# Designing a nanobody against a TfoX/Sxy protein

The target is a TfoX/Sxy family DNA transformation protein from Bacteroidota, possibly a single domain: MNTLSNIKNIGPKTVQMLHDIGISSLEDLLQADYREIKKRLIARGIRPHLNMFYAIEMGLQNRTWHSITEQEKREIQHILGMAE

The starting nanobody is: QVQLQESGGGLVAAGGSLRLSCAASGNTFGIALMGWYRQAPGKERELVASITVFGLAKYADSVKGRFTISRDNAKNTVYLAMASLKPEDTAVYYCAAQEAGRPTNILEGPKGDAYWGQGTQVTVSS

The two are predicted to dock like this:
């Protein structure tokens, strides 16, 4: 596993899921926005889960996913048009 | 190697506005977090605002509601719109950028593996 698996919170299952939607590198991840990732998951019949997006965002910041604040969650939910 | 260039600083009256810009150049692939720090005379450098590539923004309490961070990913440029400026906002403002997943990030303070600009002076007169 390449640079994606070196990112905190991004384990083998998440790497495979990102790969299945065409995100196989850190470059691909940084160029995709959360709305595009959500769209690709839906197109493959996978229900998007907020916890995955929280984990990715925290990982890109080198933070464990538990460290996400309620305010940060609300901002991601707003970006995605999703509620818990 | 990444270079950061700030612009937009200057002298402004209290209650006024400024907009800072910071462009990243060089090997900018992999930059995930950008932000602004400031350092007033005799004080430690403090986080003002940060923004992720996906648009998640964070602000110091002292600037919430007055400052807005934004980002243009295609240009690798981060902006700080400062409104309702106060004399206590007087400081050198530094742009910072960090690669995704580094062991330390700019949210942990001015040390670590971040790239830093030279700084731009903002002076707010009473």
């Amino acid at each position: 596993m390449n640079t994606l698996s070196n990112i905190k919170n991004i384990g083998p299952k998440t790497v495979q899921m990102l790969h299945d939607i065409g995100i196989s590198s850190l470059e691909d991840l940084l160029q995709a926005d959360y709305r595009e990732i959500k769209k690709r998951l839906i197109a493959r019949g996978i229900r998007p889960h907020l916890n995955m997006f929280y984990a990715i965002e925290m990982g890109l910041q080198n933070r464990t996913w538990h460290s996400i604040t309620e305010q940060e969650k609300r901002e991601i939910q707003h970006i995605l048009g999703m509620a818990e | 190697q990444v270079q950061l260039q700030e612009s937009g600083g200057g002298l402004v009256a209290a209650g006024g506005s400024l907009r800072l810009s910071c462009a990243a150049s060089g090997n900018t692939f992999g930059i995930a977090l950008m932000g602004w720090y400031r350092q007033a005379p005799g004080k430690e450098r403090e986080l003002v605002a940060s923004i992720t590539v996906f648009g998640l923004a964070k602000y110091a309490d002292s600037v919430k509601g007055r400052f807005t961070i934004s980002r243009d990913n295609a240009k690798n440029t981060v902006y700080l719109a400062m409104a309702s400026l106060k004399p206590e906002d007087t400081a050198v403002y530094y742009c910072a950028a960090q690669e995704a997943g580094r062991p330390t990030n700019i949210l942990e303070g001015p040390k670590g593996d971040a790239y830093w600009g030279q700084g731009t002076q903002v002076t707010v007169s009473s």

The target's site is mostly helical. It offers hydrophobic side chains (Leu26, Leu30, Tyr34, Leu60, Ile76), glutamates (Glu27, Glu57, Glu72, Glu75) and a polar stretch from Gln61 to Arg63. All three binder loops, CDR1 to CDR3, touch it. Numbering is sequential along each chain, without an antibody scheme.

Every structure, gain, loss and tie here is computed rather than measured. Each variant carries mutations in the binder and is compared with the parent, the best design so far.

## 1. Positions 54 and 106

What happens when Phe54 in CDR2 and Ile106 in CDR3 both become Asn?

Result: Predicted binding is about unchanged, so the parent stays. Asn54 still rests against the target's Tyr34 but loses the ring's contact with Glu57. Position 106 makes no lasting contact either way. Elsewhere, binder Leu56 reaches target Ile76, while binder Gly101 loses its backbone hydrogen bond to Leu60.

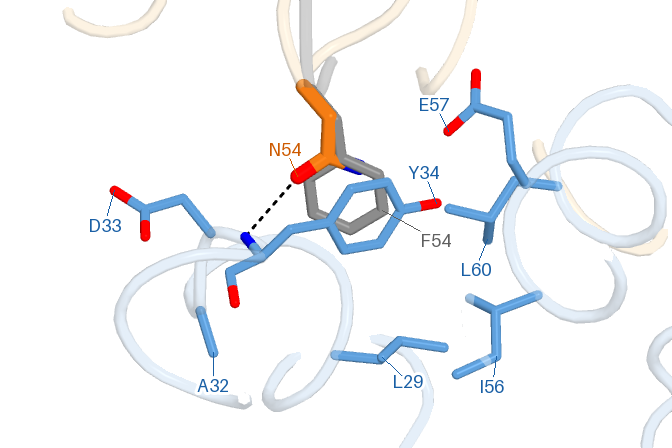
Phe54 to Asn near target Tyr34 and Glu57, with the old side chain gray, the new one orange and target residues blue. Here and below, any dashes link polar atoms that lie close in one sampled model; the description keeps to bonds found in a majority of the models.

## 2. Position 105

How does Asn105 to Gly, in CDR3, fare?

Result: It makes little predicted difference and is not kept. Asn105 hydrogen-bonds to the backbone of target Gln61, and glycine leaves no steady contact. That bond appears dispensable.

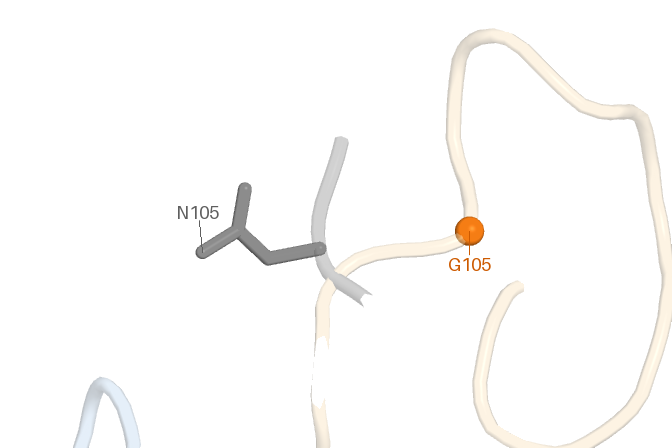
Asn105 to Gly, with the old binder laid onto the new pose and no target residue close enough to draw.

## 3. Positions 100 and 101

What of Ala100 to Pro with Gly101 to Leu, both in CDR3?

Result: The pair is predicted to diminish binding and is dropped. Alanine touches the target's Leu26 and Leu30, proline only Leu30. Leu101 keeps the backbone bond to target Leu60, adds one to Asn62 and reaches Ile7, so the contacts hardly explain the loss. Both mutations restrict the backbone, which may strain the loop.

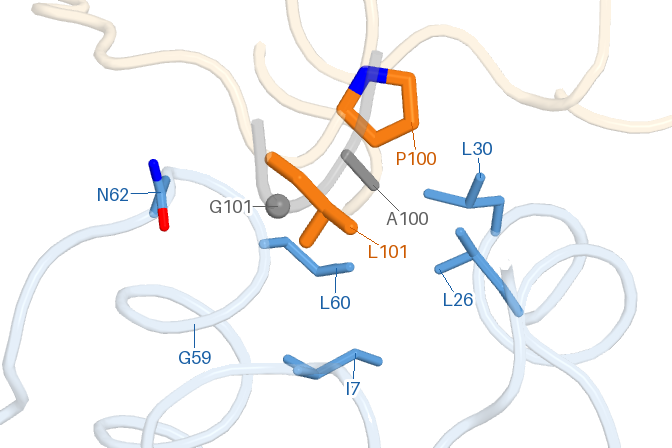
Ala100 to Pro and Gly101 to Leu near target Ile7, Leu26, Leu30 and Leu60.

## 4. Positions 52, 54 and 100

What follows from combining Thr52 to Ser, Phe54 to Asn and Ala100 to Pro?

Result: These are predicted to diminish binding sharply, and the parent stands. The variant cannot be placed reliably on the target. The original residues touch both target Glu57 and the Leu26/Leu30 patch, so two areas may be disturbed at once.

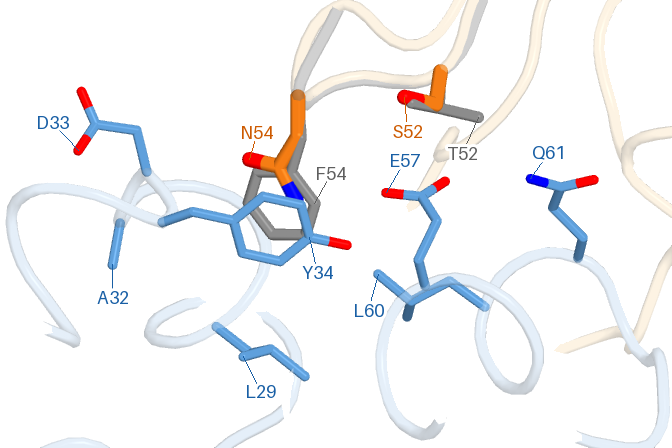
Phe54 to Asn and Thr52 to Ser, laid onto the parent's pose near target Tyr34, Glu57 and Gln61.

## 5. Positions 30, 56 and 57

How does Gly30 to Leu in CDR1 do alongside Leu56 to Ile and Ala57 to Thr in CDR2?

Result: The trio is predicted to boost binding and becomes the parent. Where glycine only grazed the target, binder Leu30 covers target Leu26 and Leu30, plausibly burying hydrophobic surface. Ile56 adds target Ile76 to its contacts with Glu57, Glu72 and Glu75. Thr57 hydrogen-bonds to Glu75 through backbone and side chain, where alanine scarcely reached. Binder Lys58 also no longer sits near the like charge of target Arg63. No single mutation can take the credit.

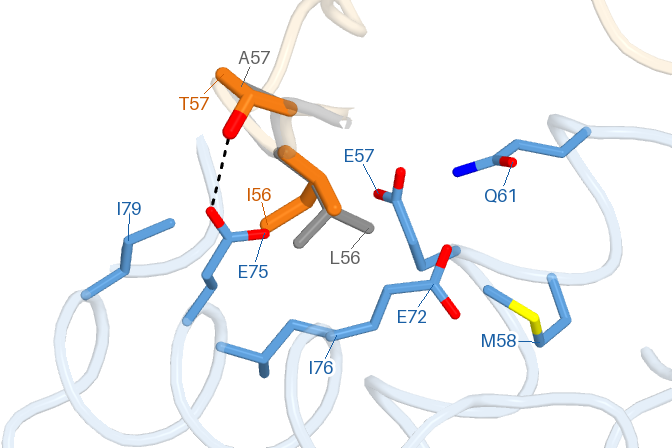
Leu56 to Ile and Ala57 to Thr near target Glu57, Glu72, Glu75 and Ile76.

## 6. Position 102

Does Arg102 to Leu, in CDR3, matter?

Result: Predicted binding holds level, and arginine stays. In this parent Arg102 only brushes target Asn62, whereas Leu102 and neighboring Pro103 hydrogen-bond to it. Those bonds use the binder's backbone, suggesting that this side chain matters little.

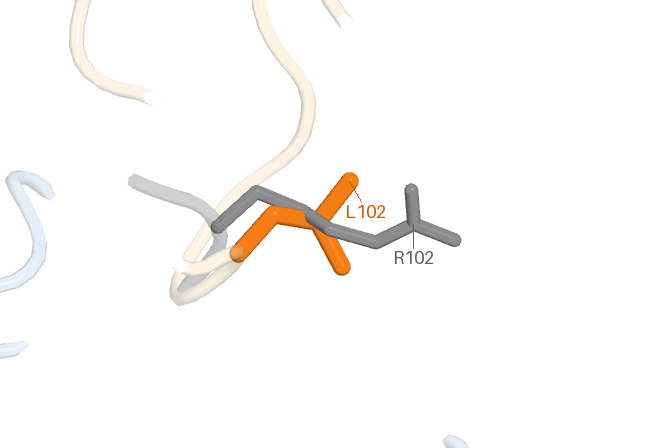
Arg102 to Leu, with no target residue close enough to draw.

## 7. Positions 29 and 31

What do Phe29 to Glu and Ile31 to Tyr do in CDR1?

Result: Together they are predicted to diminish binding, so neither is retained. Phe29 lies against target Glu27, while Glu29 loses contact, perhaps through charge repulsion. Tyr31 gives up isoleucine's faint touch on target Leu30. The binder's Leu30 also trades target Leu26 for polar Gln31.

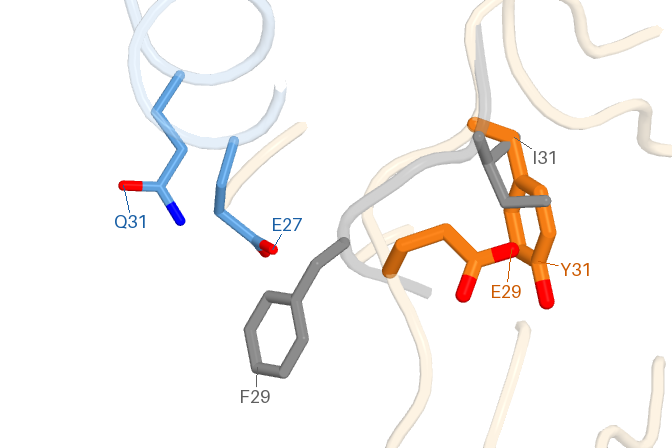
Phe29 to Glu and Ile31 to Tyr near target Glu27 and Gln31.

## 8. Positions 29, 30 and 56

What about Phe29 to Tyr, Leu30 to Val and Ile56 to His?

Result: They are predicted to diminish binding greatly and are discarded. No trustworthy complex emerges. Shorter valine might fall short of the target's leucines, and histidine might fit poorly where isoleucine meets target Ile76, but the cause is unresolved.

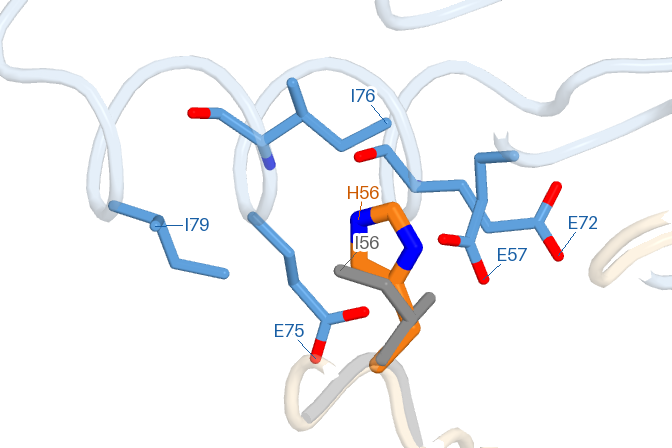
Ile56 to His, laid onto the parent's pose near target Glu57, Glu72, Glu75 and Ile76.

## 9. Position 52

What does Thr52 to Ser do on its own?

Result: This mutation is predicted to boost binding, giving a new parent. Serine keeps the hydrogen bond to target Glu57 but sheds threonine's packing against Glu57 and Gln61. Binder Ala32 now meets target Leu60 and binder Gln98 bonds to the backbone of Gln61, although Gly101 loses its bond to Leu60. Removing a methyl group may let the loops settle differently. Serine alone therefore seems an unlikely cause of variant 4's loss.

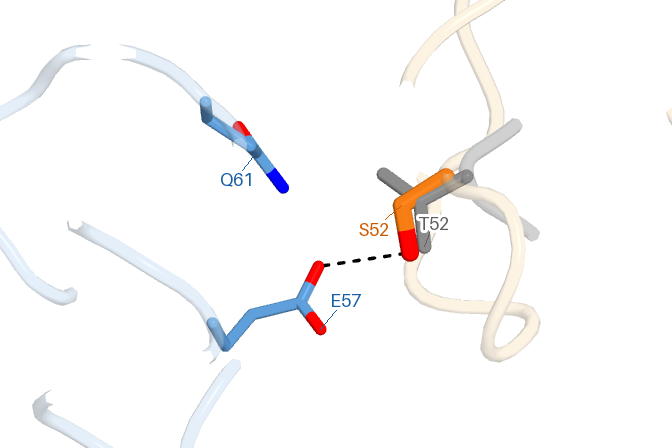
Thr52 to Ser beside target Glu57 and Gln61.

## 10. Positions 52, 101 and 102

How do Ser52 to Asp, Gly101 to Ala and Arg102 to Lys fare together?

Result: A steep drop in binding is predicted, and the parent remains. The binding arrangement becomes uncertain. Gly101 and Arg102 touch the target only lightly, but Ser52 bonds to target Glu57, which aspartate would probably repel.

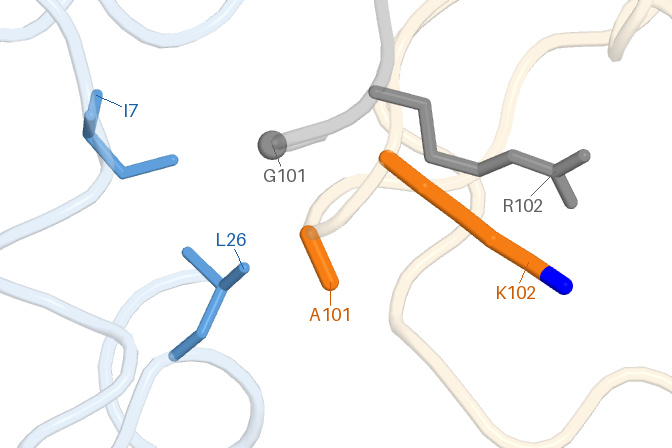
Gly101 to Ala and Arg102 to Lys, laid onto the parent's pose near target Ile7 and Leu26.

## 11. Positions 31, 33 and 55

What happens with Ile31 to Arg and Leu33 to Tyr in CDR1, plus Gly55 to Glu in CDR2?

Result: The set is predicted to diminish binding severely and is left behind. It has no dependable placement. The original residues make little or no target contact, so lost contacts explain little. Larger side chains may crowd or reshape the loops.

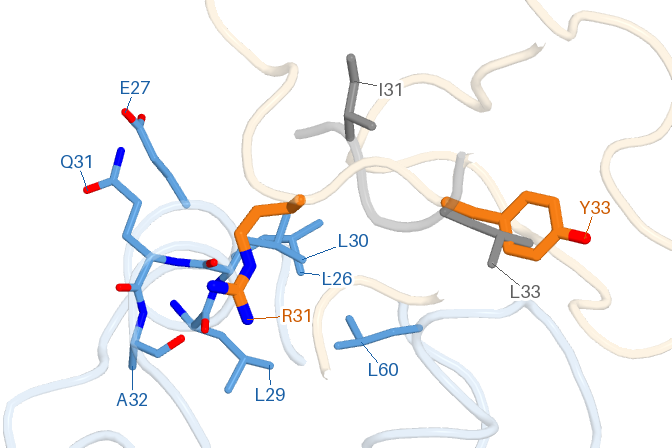
Ile31 to Arg and Leu33 to Tyr, laid onto the parent's pose near target Glu27, Leu30 and Leu60.

## 12. Positions 54, 57 and 100

What of Phe54 to Asp, Thr57 to Ser and Ala100 to Val?

Result: These too are predicted to diminish binding heavily, leaving the parent in place. No credible docking is found. Phe54 now lies against target Asp33, Tyr34 and Leu60, so aspartate would bring its charge near another acid. The other mutations could disturb the contacts with target Glu75 and Leu26.

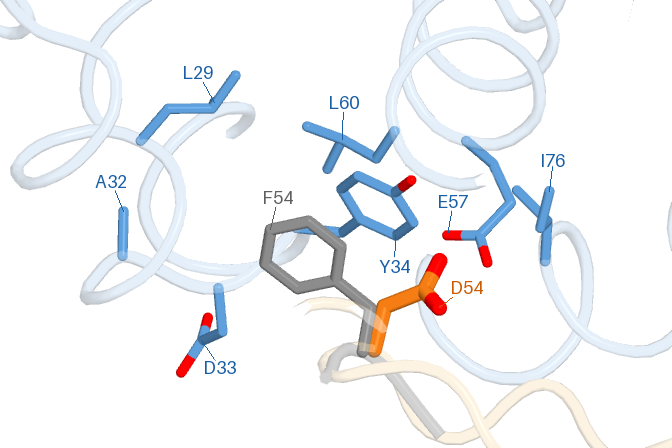
Phe54 to Asp, laid onto the parent's pose near target Asp33, Tyr34 and Glu57.

## 13. Position 54

How does Phe54 to Tyr compare?

Result: Binding is predicted to stay much the same, and phenylalanine is kept. Tyrosine preserves the ring's contacts, adds target Ala32 and hydrogen-bonds to the backbone of target Leu29. Further contacts appear at binder positions 52, 99 and 100, yet bring no clear benefit.

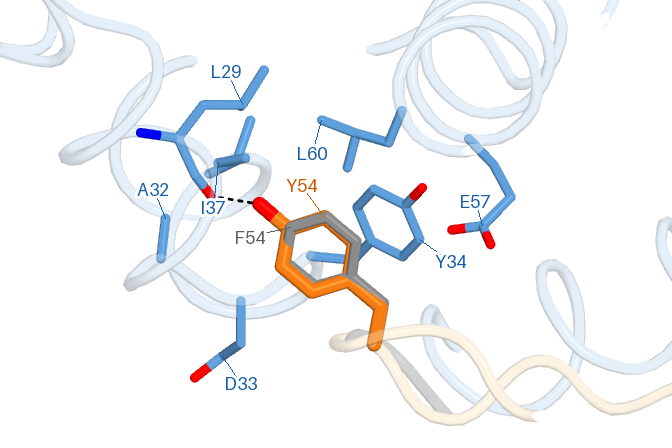
Phe54 to Tyr near target Leu29, Ala32, Asp33 and Tyr34.

## 14. Positions 31, 52 and 98

What follows from Ile31 to Trp, Ser52 to Phe and Gln98 to Arg, one in each loop?

Result: The combination is predicted to diminish binding markedly and is not adopted. Its position on the target is unresolved. Phenylalanine cannot make serine's bond to target Glu57 and may be too bulky, while arginine could disrupt Gln98's bond to target Gln61.

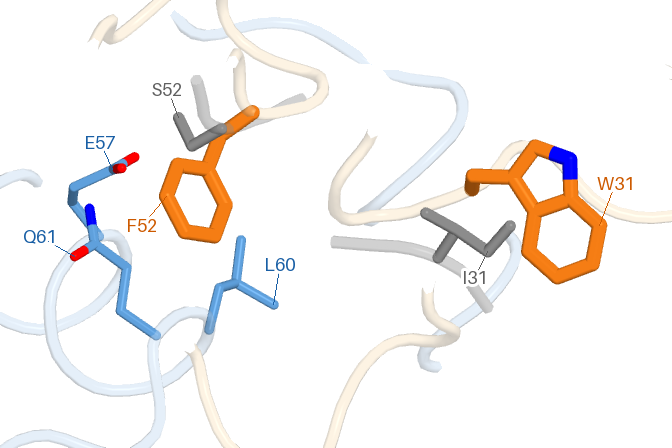
Ser52 to Phe and Ile31 to Trp near target Glu57, Leu60 and Gln61.

## 15. Positions 54 and 58

What happens when Phe54 and Lys58, both in CDR2, become Asn?

Result: The pair is predicted to boost binding and becomes the parent. Asn54 gives up contact with target Asp33 and Leu60 but stays against Tyr34, hydrogen-bonding to it and to Glu57. Asn58 bonds to target Glu72, where lysine had no stable partner. Binder Glu99 and Gly101 gain backbone bonds to target Asn62, and Ala100 reaches Leu60. Neutral amides can donate hydrogen bonds to glutamates, which may explain the gain. Since Asn54 also appeared in a tie and a loss, it may depend on its surroundings.

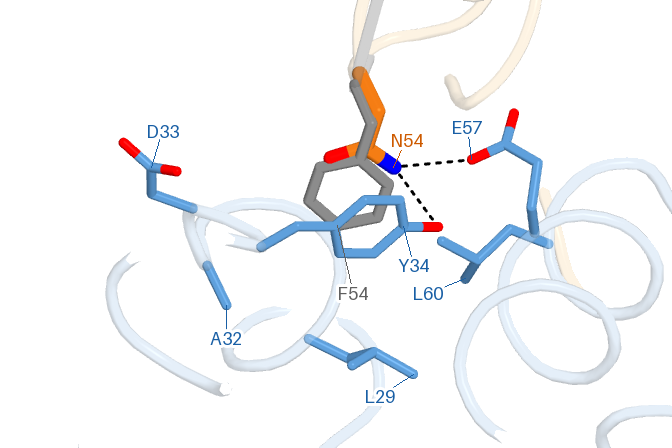
Phe54 to Asn near target Asp33, Tyr34, Glu57 and Leu60.

## 16. Position 100

What does Ala100 to Pro do by itself?

Result: It is predicted to diminish binding drastically, so alanine stays. Ala100 nestles against target Leu26, Leu30 and Leu60, while proline holds no contact. Binder Leu30 and Ala32 lose their hydrophobic partners too, although Ile106 picks up target Gln61. Proline probably distorts the loop, and may have contributed to the losses in variants 3 and 4.

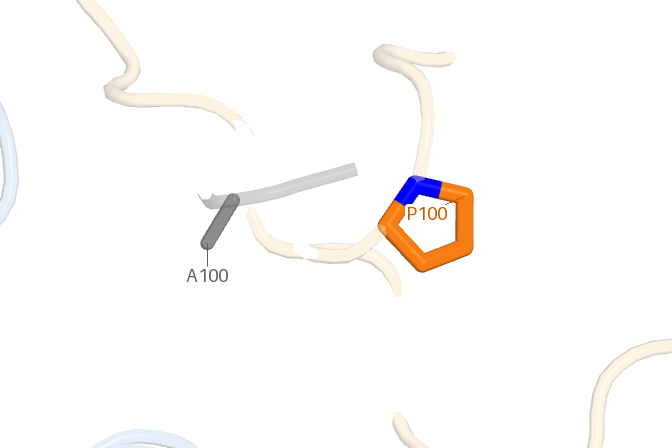
Ala100 to Pro, with the old binder laid onto the new pose and no target residue close enough to draw.

## What this target wants

The best design is variant 15: QVQLQESGGGLVAAGGSLRLSCAASGNTFLIALMGWYRQAPGKERELVASISVNGITNYADSVKGRFTISRDNAKNTVYLAMASLKPEDTAVYYCAAQEAGRPTNILEGPKGDAYWGQGTQVTVSS

It carries Gly30 to Leu, Thr52 to Ser, Phe54 to Asn, Leu56 to Ile, Ala57 to Thr and Lys58 to Asn. It is predicted to bind far better than the starting nanobody, with a confidently modelled interface.

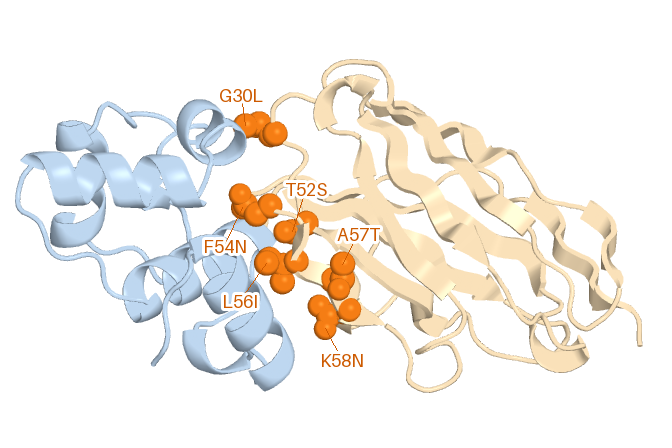
The final complex, with the target pale blue, the binder pale orange and side chains that differ from the start as orange spheres.

The predictions favor hydrophobic cover for the target's Leu26, Leu30 and Leu60, supplied by binder Leu30 and the small Ala32 and Ala100, with Phe29 against target Glu27. On the acidic face they favor compact, neutral hydrogen-bond donors: binder Ser52 and Asn54 for Glu57, Thr57 for Glu75 and Asn58 for Glu72, with hydrophobic Ile56 reaching Ile76. CDR3 holds target Asn62 through its backbone, and positions 102 and 105 appear tolerant.

The predictions argue most directly against proline at binder position 100. They also disfavor acids at 29, 52 and 54 and bulkier residues at 31, 33 and 52, though those were tested only in combinations.